The target is the HTH-type transcriptional regulator AcrR.

Target sequence: MRESTGGTRQRIQAVALELFTEQGYEKTSLREIAERLNVTKAALYYHFKSKDEIVSSFVDDRLRRMDELIEWAATQPATLATRRELIGRYADAIFAGELPSVMRFFEQNQTVLKSLTAGQQMRDRMMRLAHELCRGDDSPAAQLRATLTLFAVHSSWFAVRTPGITDDERRKIALEVADELLARIADES

Starting minibinder: SEDEEIDAKIKKLEEALARLDRQQEELLEEMEENPEHGMDYLYLLMYVLMAKAMARQRIRRLRERQQ

Backbone model:
């Protein structure tokens, strides 16, 4: 049975994260990753030429998913219903497991997070998402509300300090705040 | 033992927190030195703060399992 190229790539990423967590980035080799997956080193090299490429791919994959969300939103009417769906999909990516894996990676590899290029790329996608959240209402207040809607999701991790709060509760609170902001953005006529 | 495995995981997370603390300091320095790119660095700082919060939450959950 031939495994799909996308499936193998994702498995390499998952195993790399496990090994980076267990023994550290520096102590993990591409050979160890290939052995854990039971694939040849050549098969691994087809997808990633280095540990740095695996690391960069986590950021690249997030940027791609943000681009997909932006493209979807651009095809939709600029209404509250679309904005609610957009922020729900954005939050789900952050809370549903994909972002915790990416965030754990950022915990262990500081080089990508220090890159001005990575900062510029992430800011660009955030600004494009904010635009889609207020498309159809060009008022300055709508622009600020759209930006704060995205920040409500992120800031729920460091602004909410309640002991014992669950991920589901944190997500629910973030989305309640987001909805209050979005409700004041006018629909496209 | 399970407690020893949990202690090892906590130690790794504390080491990650120390690395993130250093990264936070470096980003603040870059923001100060490069004000025209301040928003780019501020966005990265937001992710560092999220990573620190997630690591602290995981440490708390692991410690609760030892209780």
């Amino acid at each position: 049975m031939r495994e799909s190229t996308g499936g193998t790539r994702q498995r390499i990423q998952a195993v790399a994260l496990e090994l980076f967590t267990e023994q550290g980035y520096e102590k993990t080799s591409l050979r160890e990753i290939a052995e854990r997956l039971n694939v040849t080193k050549a098969a691994l090299y087809y997808h990633f030429k280095s540990k740095d490429e695996i690391v960069s791919s986590f950021v690249d994959d997030r940027l791609r998913r943000m681009d997909e969300l932006i493209e979807w939103a651009a095809t939709q009417p600029a209404t509250l219903a679309t904005r609610r769906e957009l922020i729900g999909r954005y939050a789900d990516a952050i809370f549903a497991g994909e972002l915790p894996s990416v965030m754990r990676f950022f915990e262990q590899n500081q080089t990508v997070l220090k890159s001005l290029t990575a900062g510029q790329q992430m800011r660009d996608r955030m600004m494009r998402l904010a635009h889609e959240l207020c498309r159809g209402d060009d008022s300055p207040a709508a622009q600020l509300r759209a930006t704060l809607t995205l920040f409500a999701v992120h800031s729920s991790w460091f602004a909410v300090r309640t002991p014992g709060i669950t991920d589901d509760e944190r997500r629910k609170i973030a989305l309640e705040v987001a909805d209050e902001l979005l409700a004041r953005i006018a629909d496209e006529s | 033992s399970e407690d020893e495995e949990i202690d090892a995981k906590i130690k790794k997370l504390e080491e990650a927190l120390a690395r993130l603390d250093r990264q936070q300091e470096e980003l603040l320095e870059e923001m100060e030195e490069n004000p025209e790119h301040g928003m780019d660095y501020l966005y990265l700082l937001m992710y560092v703060l999220m990573a620190k919060a997630m690591a602290r939450q995981r440490i708390r959950r692991l410690r609760e399992r030892q209780q």

All structures and outcomes here are computed, so each verdict reflects the quality of a predicted interface and none rests on an experiment.

The first variant makes two changes in the binder's first helix, Q23R and E30Q, and it underperforms the starting design in silico. Gln23 only grazes the target's Phe106, and Glu30 has no lasting contact with AcrR. The variant cannot be placed on the target with confidence, and those sparse contacts don't explain why.

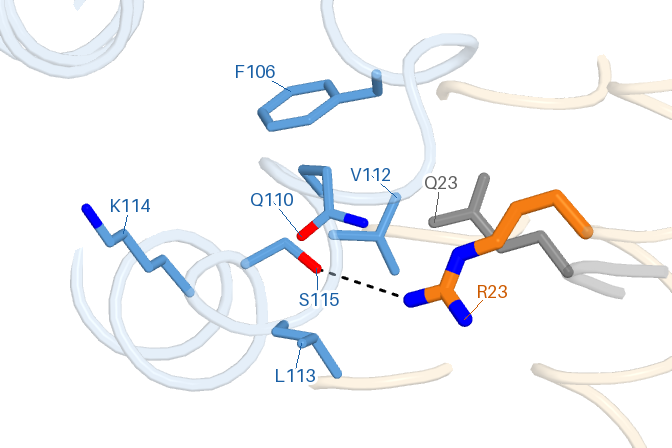
Q23R near the target's Phe106, Gln110 and Leu113, with the old side chain in gray, the new one in orange and target residues in blue. Throughout, dashed lines are the polar contacts of just the one model drawn; a bond that most other predictions lack is treated as absent in the text.

Pairing K12H in the first helix with L44K in the second is predicted to be deleterious. Lys12 hardly reaches the target, but Leu44 rests against AcrR's Ser115 and Gly119. No reliable pose emerges for the variant. The cost of burying a charged lysine in place of leucine is a plausible cause, though the two changes aren't tested separately.

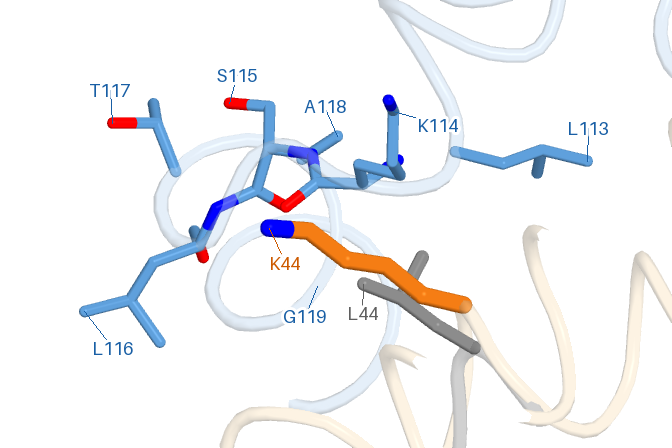
L44K, with the variant overlaid on the earlier design's pose, beside the target's Ser115 and Gly119.

With D40N and L44A, both in the second helix, the design underperforms in silico. Asp40 forms a salt bridge with the target's Arg123 and lies against its Leu116 and Gln120. Asparagine keeps the shape but drops the charge, while alanine removes most of Leu44's hydrophobic bulk. Either loss could explain why this variant has no dependable placement.

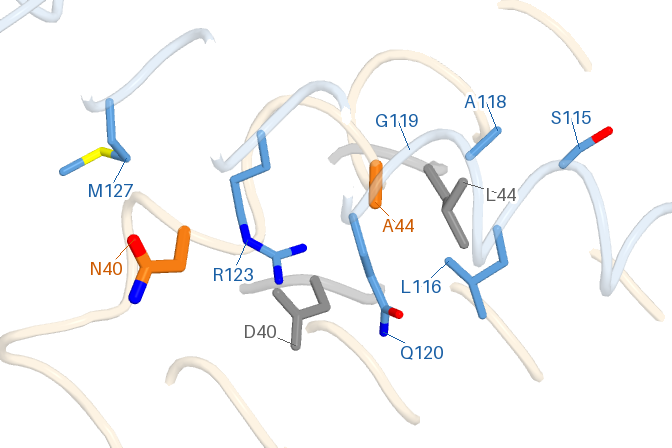
L44A and D40N among the target's Ser115, Leu116, Gly119, Gln120 and Arg123.

A16N together with R60Y outperforms the starting design in silico. In the first helix, Ala16 only brushes the target's Glu107, whereas Asn16 hydrogen-bonds to it. In the second, Arg60 has no stable partner, but Tyr60 settles against Pro163 and Gly164 in an AcrR loop, a natural resting place for an aromatic ring. Either contact may contribute, and both changes are carried forward.

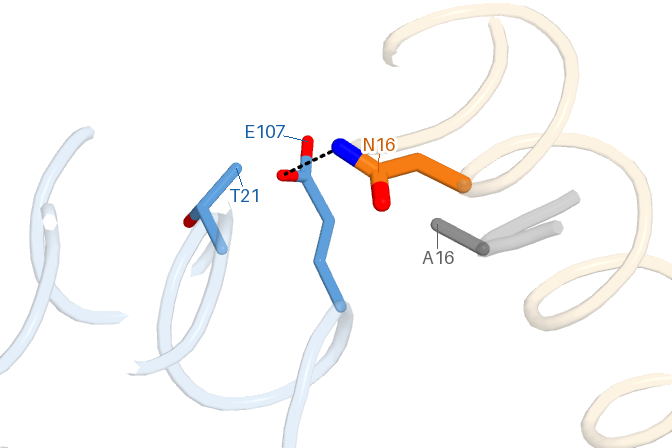
A16N with the target's Thr21 and Glu107.

Next come M46V and A53D in the second helix, a combination predicted to be deleterious. Met46 nestles among the target's Phe151, His154 and Phe158, and Ala53 touches its Trp157. The variant's pose is uncertain, but the chemistry suggests two problems: valine may be too short to fill the space, and aspartate puts a charge against an aromatic surface.

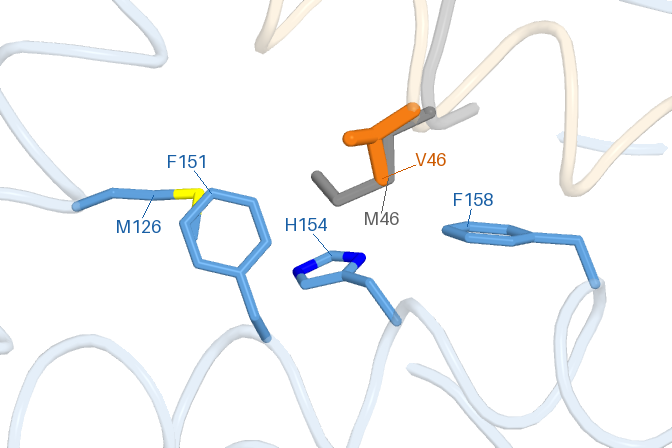
M46V beside the target's Met126, Phe151, His154 and Phe158.

The variant carrying Q57D and R61A is predicted to be neutral, and it isn't kept. Late in the second helix, Gln57 hydrogen-bonds to the target's Asp167 and Arg170. Asp57 gains a salt bridge to Arg170 but sits near the like-charged Asp167, so attraction and repulsion may cancel. Ala61 gives up only a marginal contact between Arg61 and that same target aspartate.

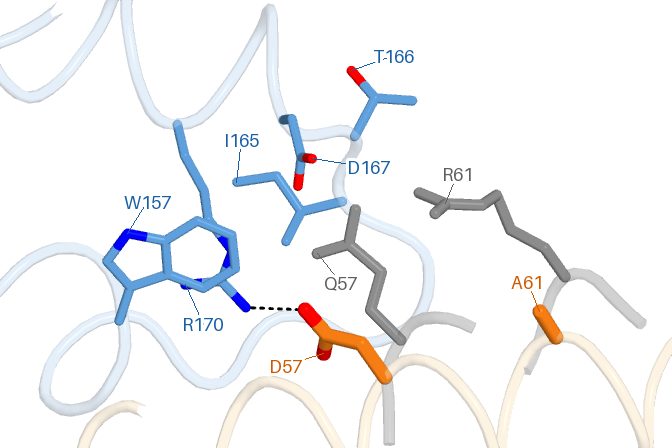
Q57D and R61A near the target's Asp167 and Arg170.

On its own, Q23N outperforms the best design so far in silico and is retained. At this stage Gln23 lies against the target's Gln110 and Leu113, while the shorter Asn23 meets its Lys114. The binder's Leu20 also gains contact with Gln110. Trimming one methylene while keeping the amide may let the first helix sit more comfortably.

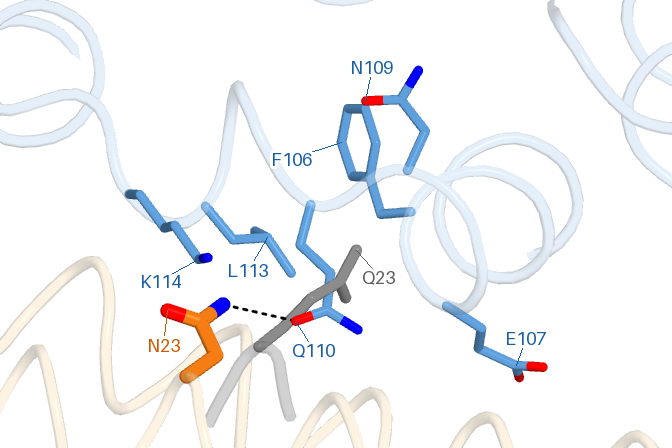
Q23N alongside the target's Gln110, Leu113 and Lys114.

Introducing L20K and V48E is predicted to be strongly deleterious. Leu20 leans on the target's Glu107 and Gln110, and Val48, in the second helix, covers its Leu113. The variant yields no trustworthy pose. Both changes put charges where hydrophobic side chains meet AcrR, and stripping water from those charges is probably costly.

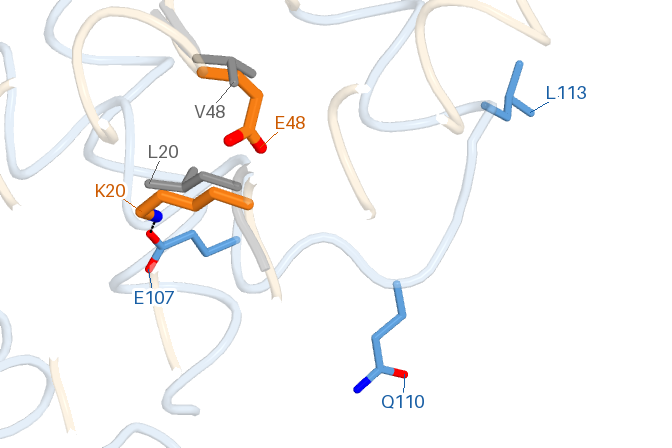
L20K and V48E with the target's Glu107, Gln110 and Leu113.

M46I combined with A53G is predicted to be beneficial, and both changes stay. Ile46 keeps methionine's contacts with the target's Phe151 and His154 but loses Phe158. Ala53 had been touching AcrR's Trp157 and Phe158, whereas Gly53 just skims Trp157. These thinner contacts don't explain the gain. Compared with the earlier valine and aspartate, though, this pair is uncharged and keeps more bulk at position 46, which may suit the aromatic patch.

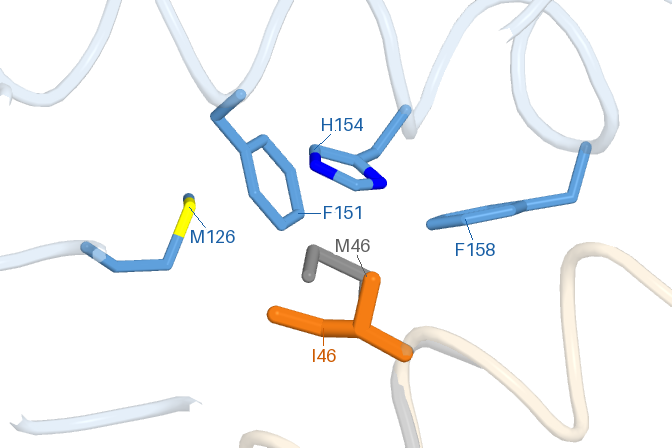
M46I beside the target's Met126, Phe151, His154 and Phe158.

A variant with the first-helix changes R19S and L20K underperforms in silico. Where Arg19 makes only glancing contacts, Ser19 hydrogen-bonds to the backbone of the target's Gln110. Lys20 trades leucine's packing against Glu107 and Gln110 for hydrogen bonds to the target backbone at Phe106 and Asn109. The binder's Asn16 and Asn23 switch partners too, losing their packing against Glu107 and Lys114 respectively. The new bonds apparently don't compensate for this rearrangement.

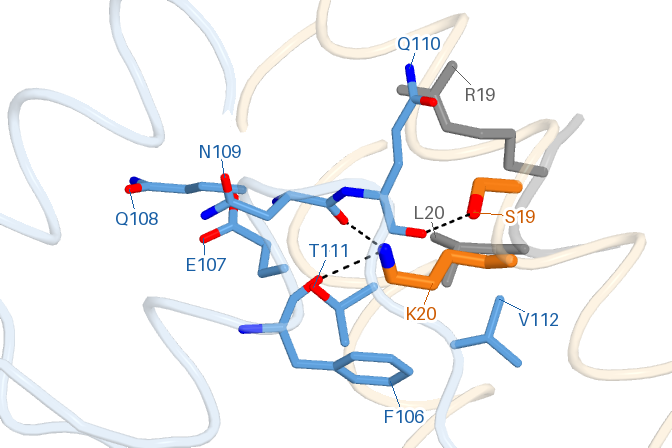
L20K and R19S near the target's Phe106, Glu107, Asn109 and Gln110.

With L13I and L42F, the binder outperforms the best design so far in silico, and both are adopted. Position 13, in the first helix, scarcely reaches the target's Glu107 with either side chain. In the second helix, Leu42 has no consistent contact, but Phe42 meets AcrR's Phe151. That aromatic pairing is the likelier source of the gain, although no variant isolates it, and the binder's Asn23 loses some packing along the way.

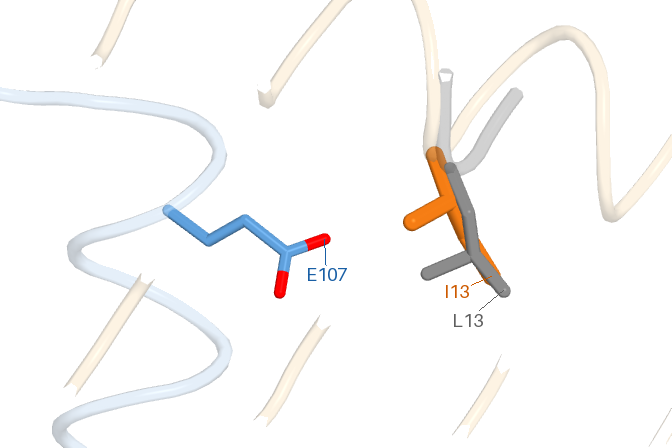
L13I and the target's Glu107.

D40L plus R58H, both in the second helix, underperforms by a wide margin in silico. Leu40 still lies against the target's Leu116 and Gln120 and adds Gly119, but it cannot replace Asp40's salt bridge to Arg123. Arg58 rests against AcrR's Arg104, despite their like charges, and forms a salt bridge with its Glu107; His58 does neither. The binder's Asn16 also loses its hydrogen bond to Glu107. Losing these polar links probably outweighs the contacts gained elsewhere.

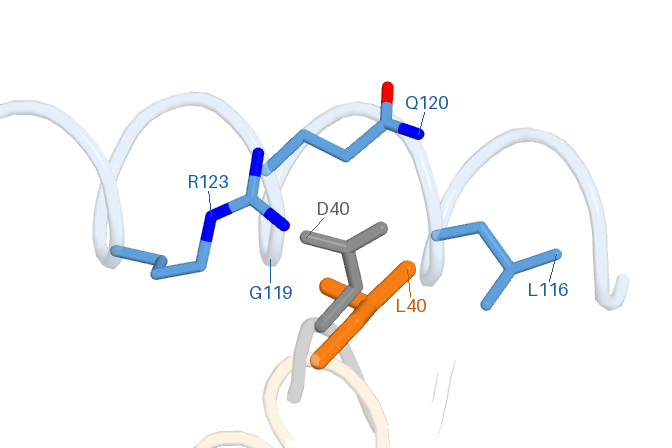
D40L among the target's Leu116, Gly119, Gln120 and Arg123.

In the first helix, K12Y with R19M is predicted to be deleterious. Tyr12 makes fuller contact with the target's Gln108 than lysine does, while Met19 stays as peripheral as arginine. Farther away, some contacts appear, but the binder's Ile46 and Tyr47 lose touch with AcrR's Phe151 and His154, respectively. Contact at the edge may come at the expense of the aromatic core.

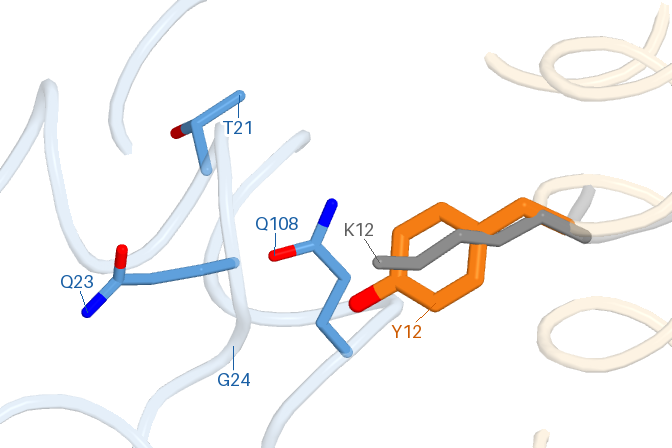
K12Y near the target's Thr21 and Gln108.

The single change L49F is predicted to be neutral and is left behind. Either side chain at this second-helix position sits against the target's Phe158. The larger ring seems to fit without adding much, even though the binder's Tyr47 picks up a hydrogen bond to AcrR's Arg62.

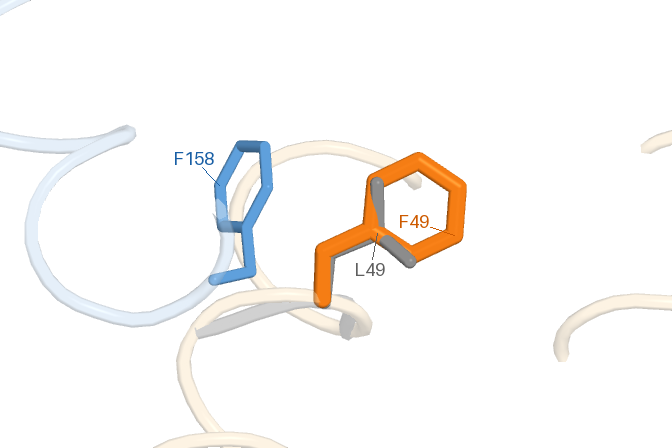
L49F and the target's Phe158.

When L49F is joined by R58A, the variant underperforms in silico. Phe49 again meets the target's Phe158, but Ala58 loses arginine's contact with Arg104 and its salt bridge to Glu107. Since L49F alone makes little difference, the decline points to R58A. It also suggests that losing Arg58 contributes to the earlier result for D40L and R58H.

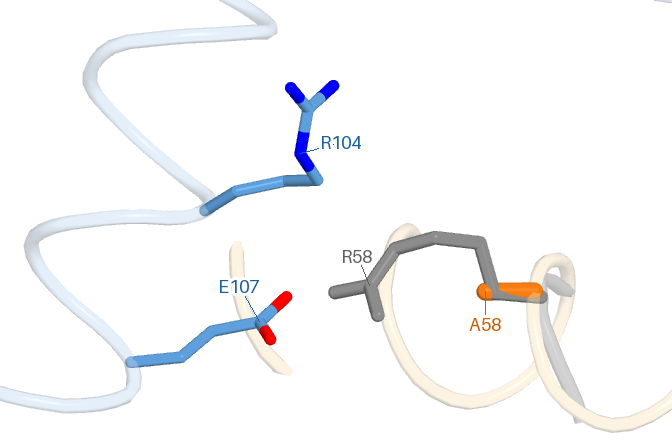
R58A with the target's Arg104 and Glu107.

The best design overall carries L13I, A16N, Q23N, L42F, M46I, A53G and R60Y. It far outperforms the starting design in silico, and its interface is predicted with confidence.

Final sequence: SEDEEIDAKIKKIEENLARLDRNQEELLEEMEENPEHGMDYFYLLIYVLMAKGMARQRIYRLRERQQ

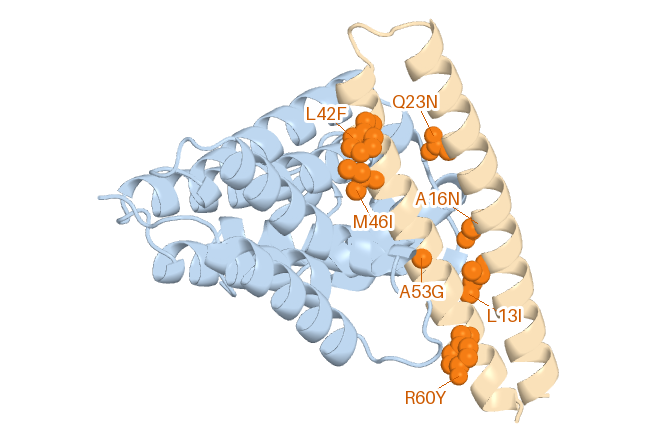
The whole final complex, with AcrR in pale blue, the binder in pale orange and the side chains that differ from the start as orange spheres.

Against AcrR, the predictions favor a second helix with a largely hydrophobic face. The binder's Phe42, Tyr43, Ile46, Tyr47, Leu49, Met50 and Met54 cover the target's Phe151, His154, Trp157 and Phe158, while Leu44 and Val48 meet the stretch around its Leu113. Position 49 accepts leucine or phenylalanine, and position 53 appears to suit a small, uncharged residue.

Around that core, they favor matched polar partners: an acid at binder position 40 for the target's Arg123, arginine at 58 and asparagine at 16 for its Glu107, and a polar side chain at 57 for its Arg170. Asparagine is preferred to glutamine at 23, next to a leucine at 20, and a tyrosine at 60 extends the interface to the target's Pro163 loop.

They disfavor variants that put charges at binder positions 20, 44, 48 or 53, or that remove the salt bridges from 40 and 58, though most of that evidence comes from paired changes. New contacts at the rim appear to be a poor trade when they disturb packing that is already in place.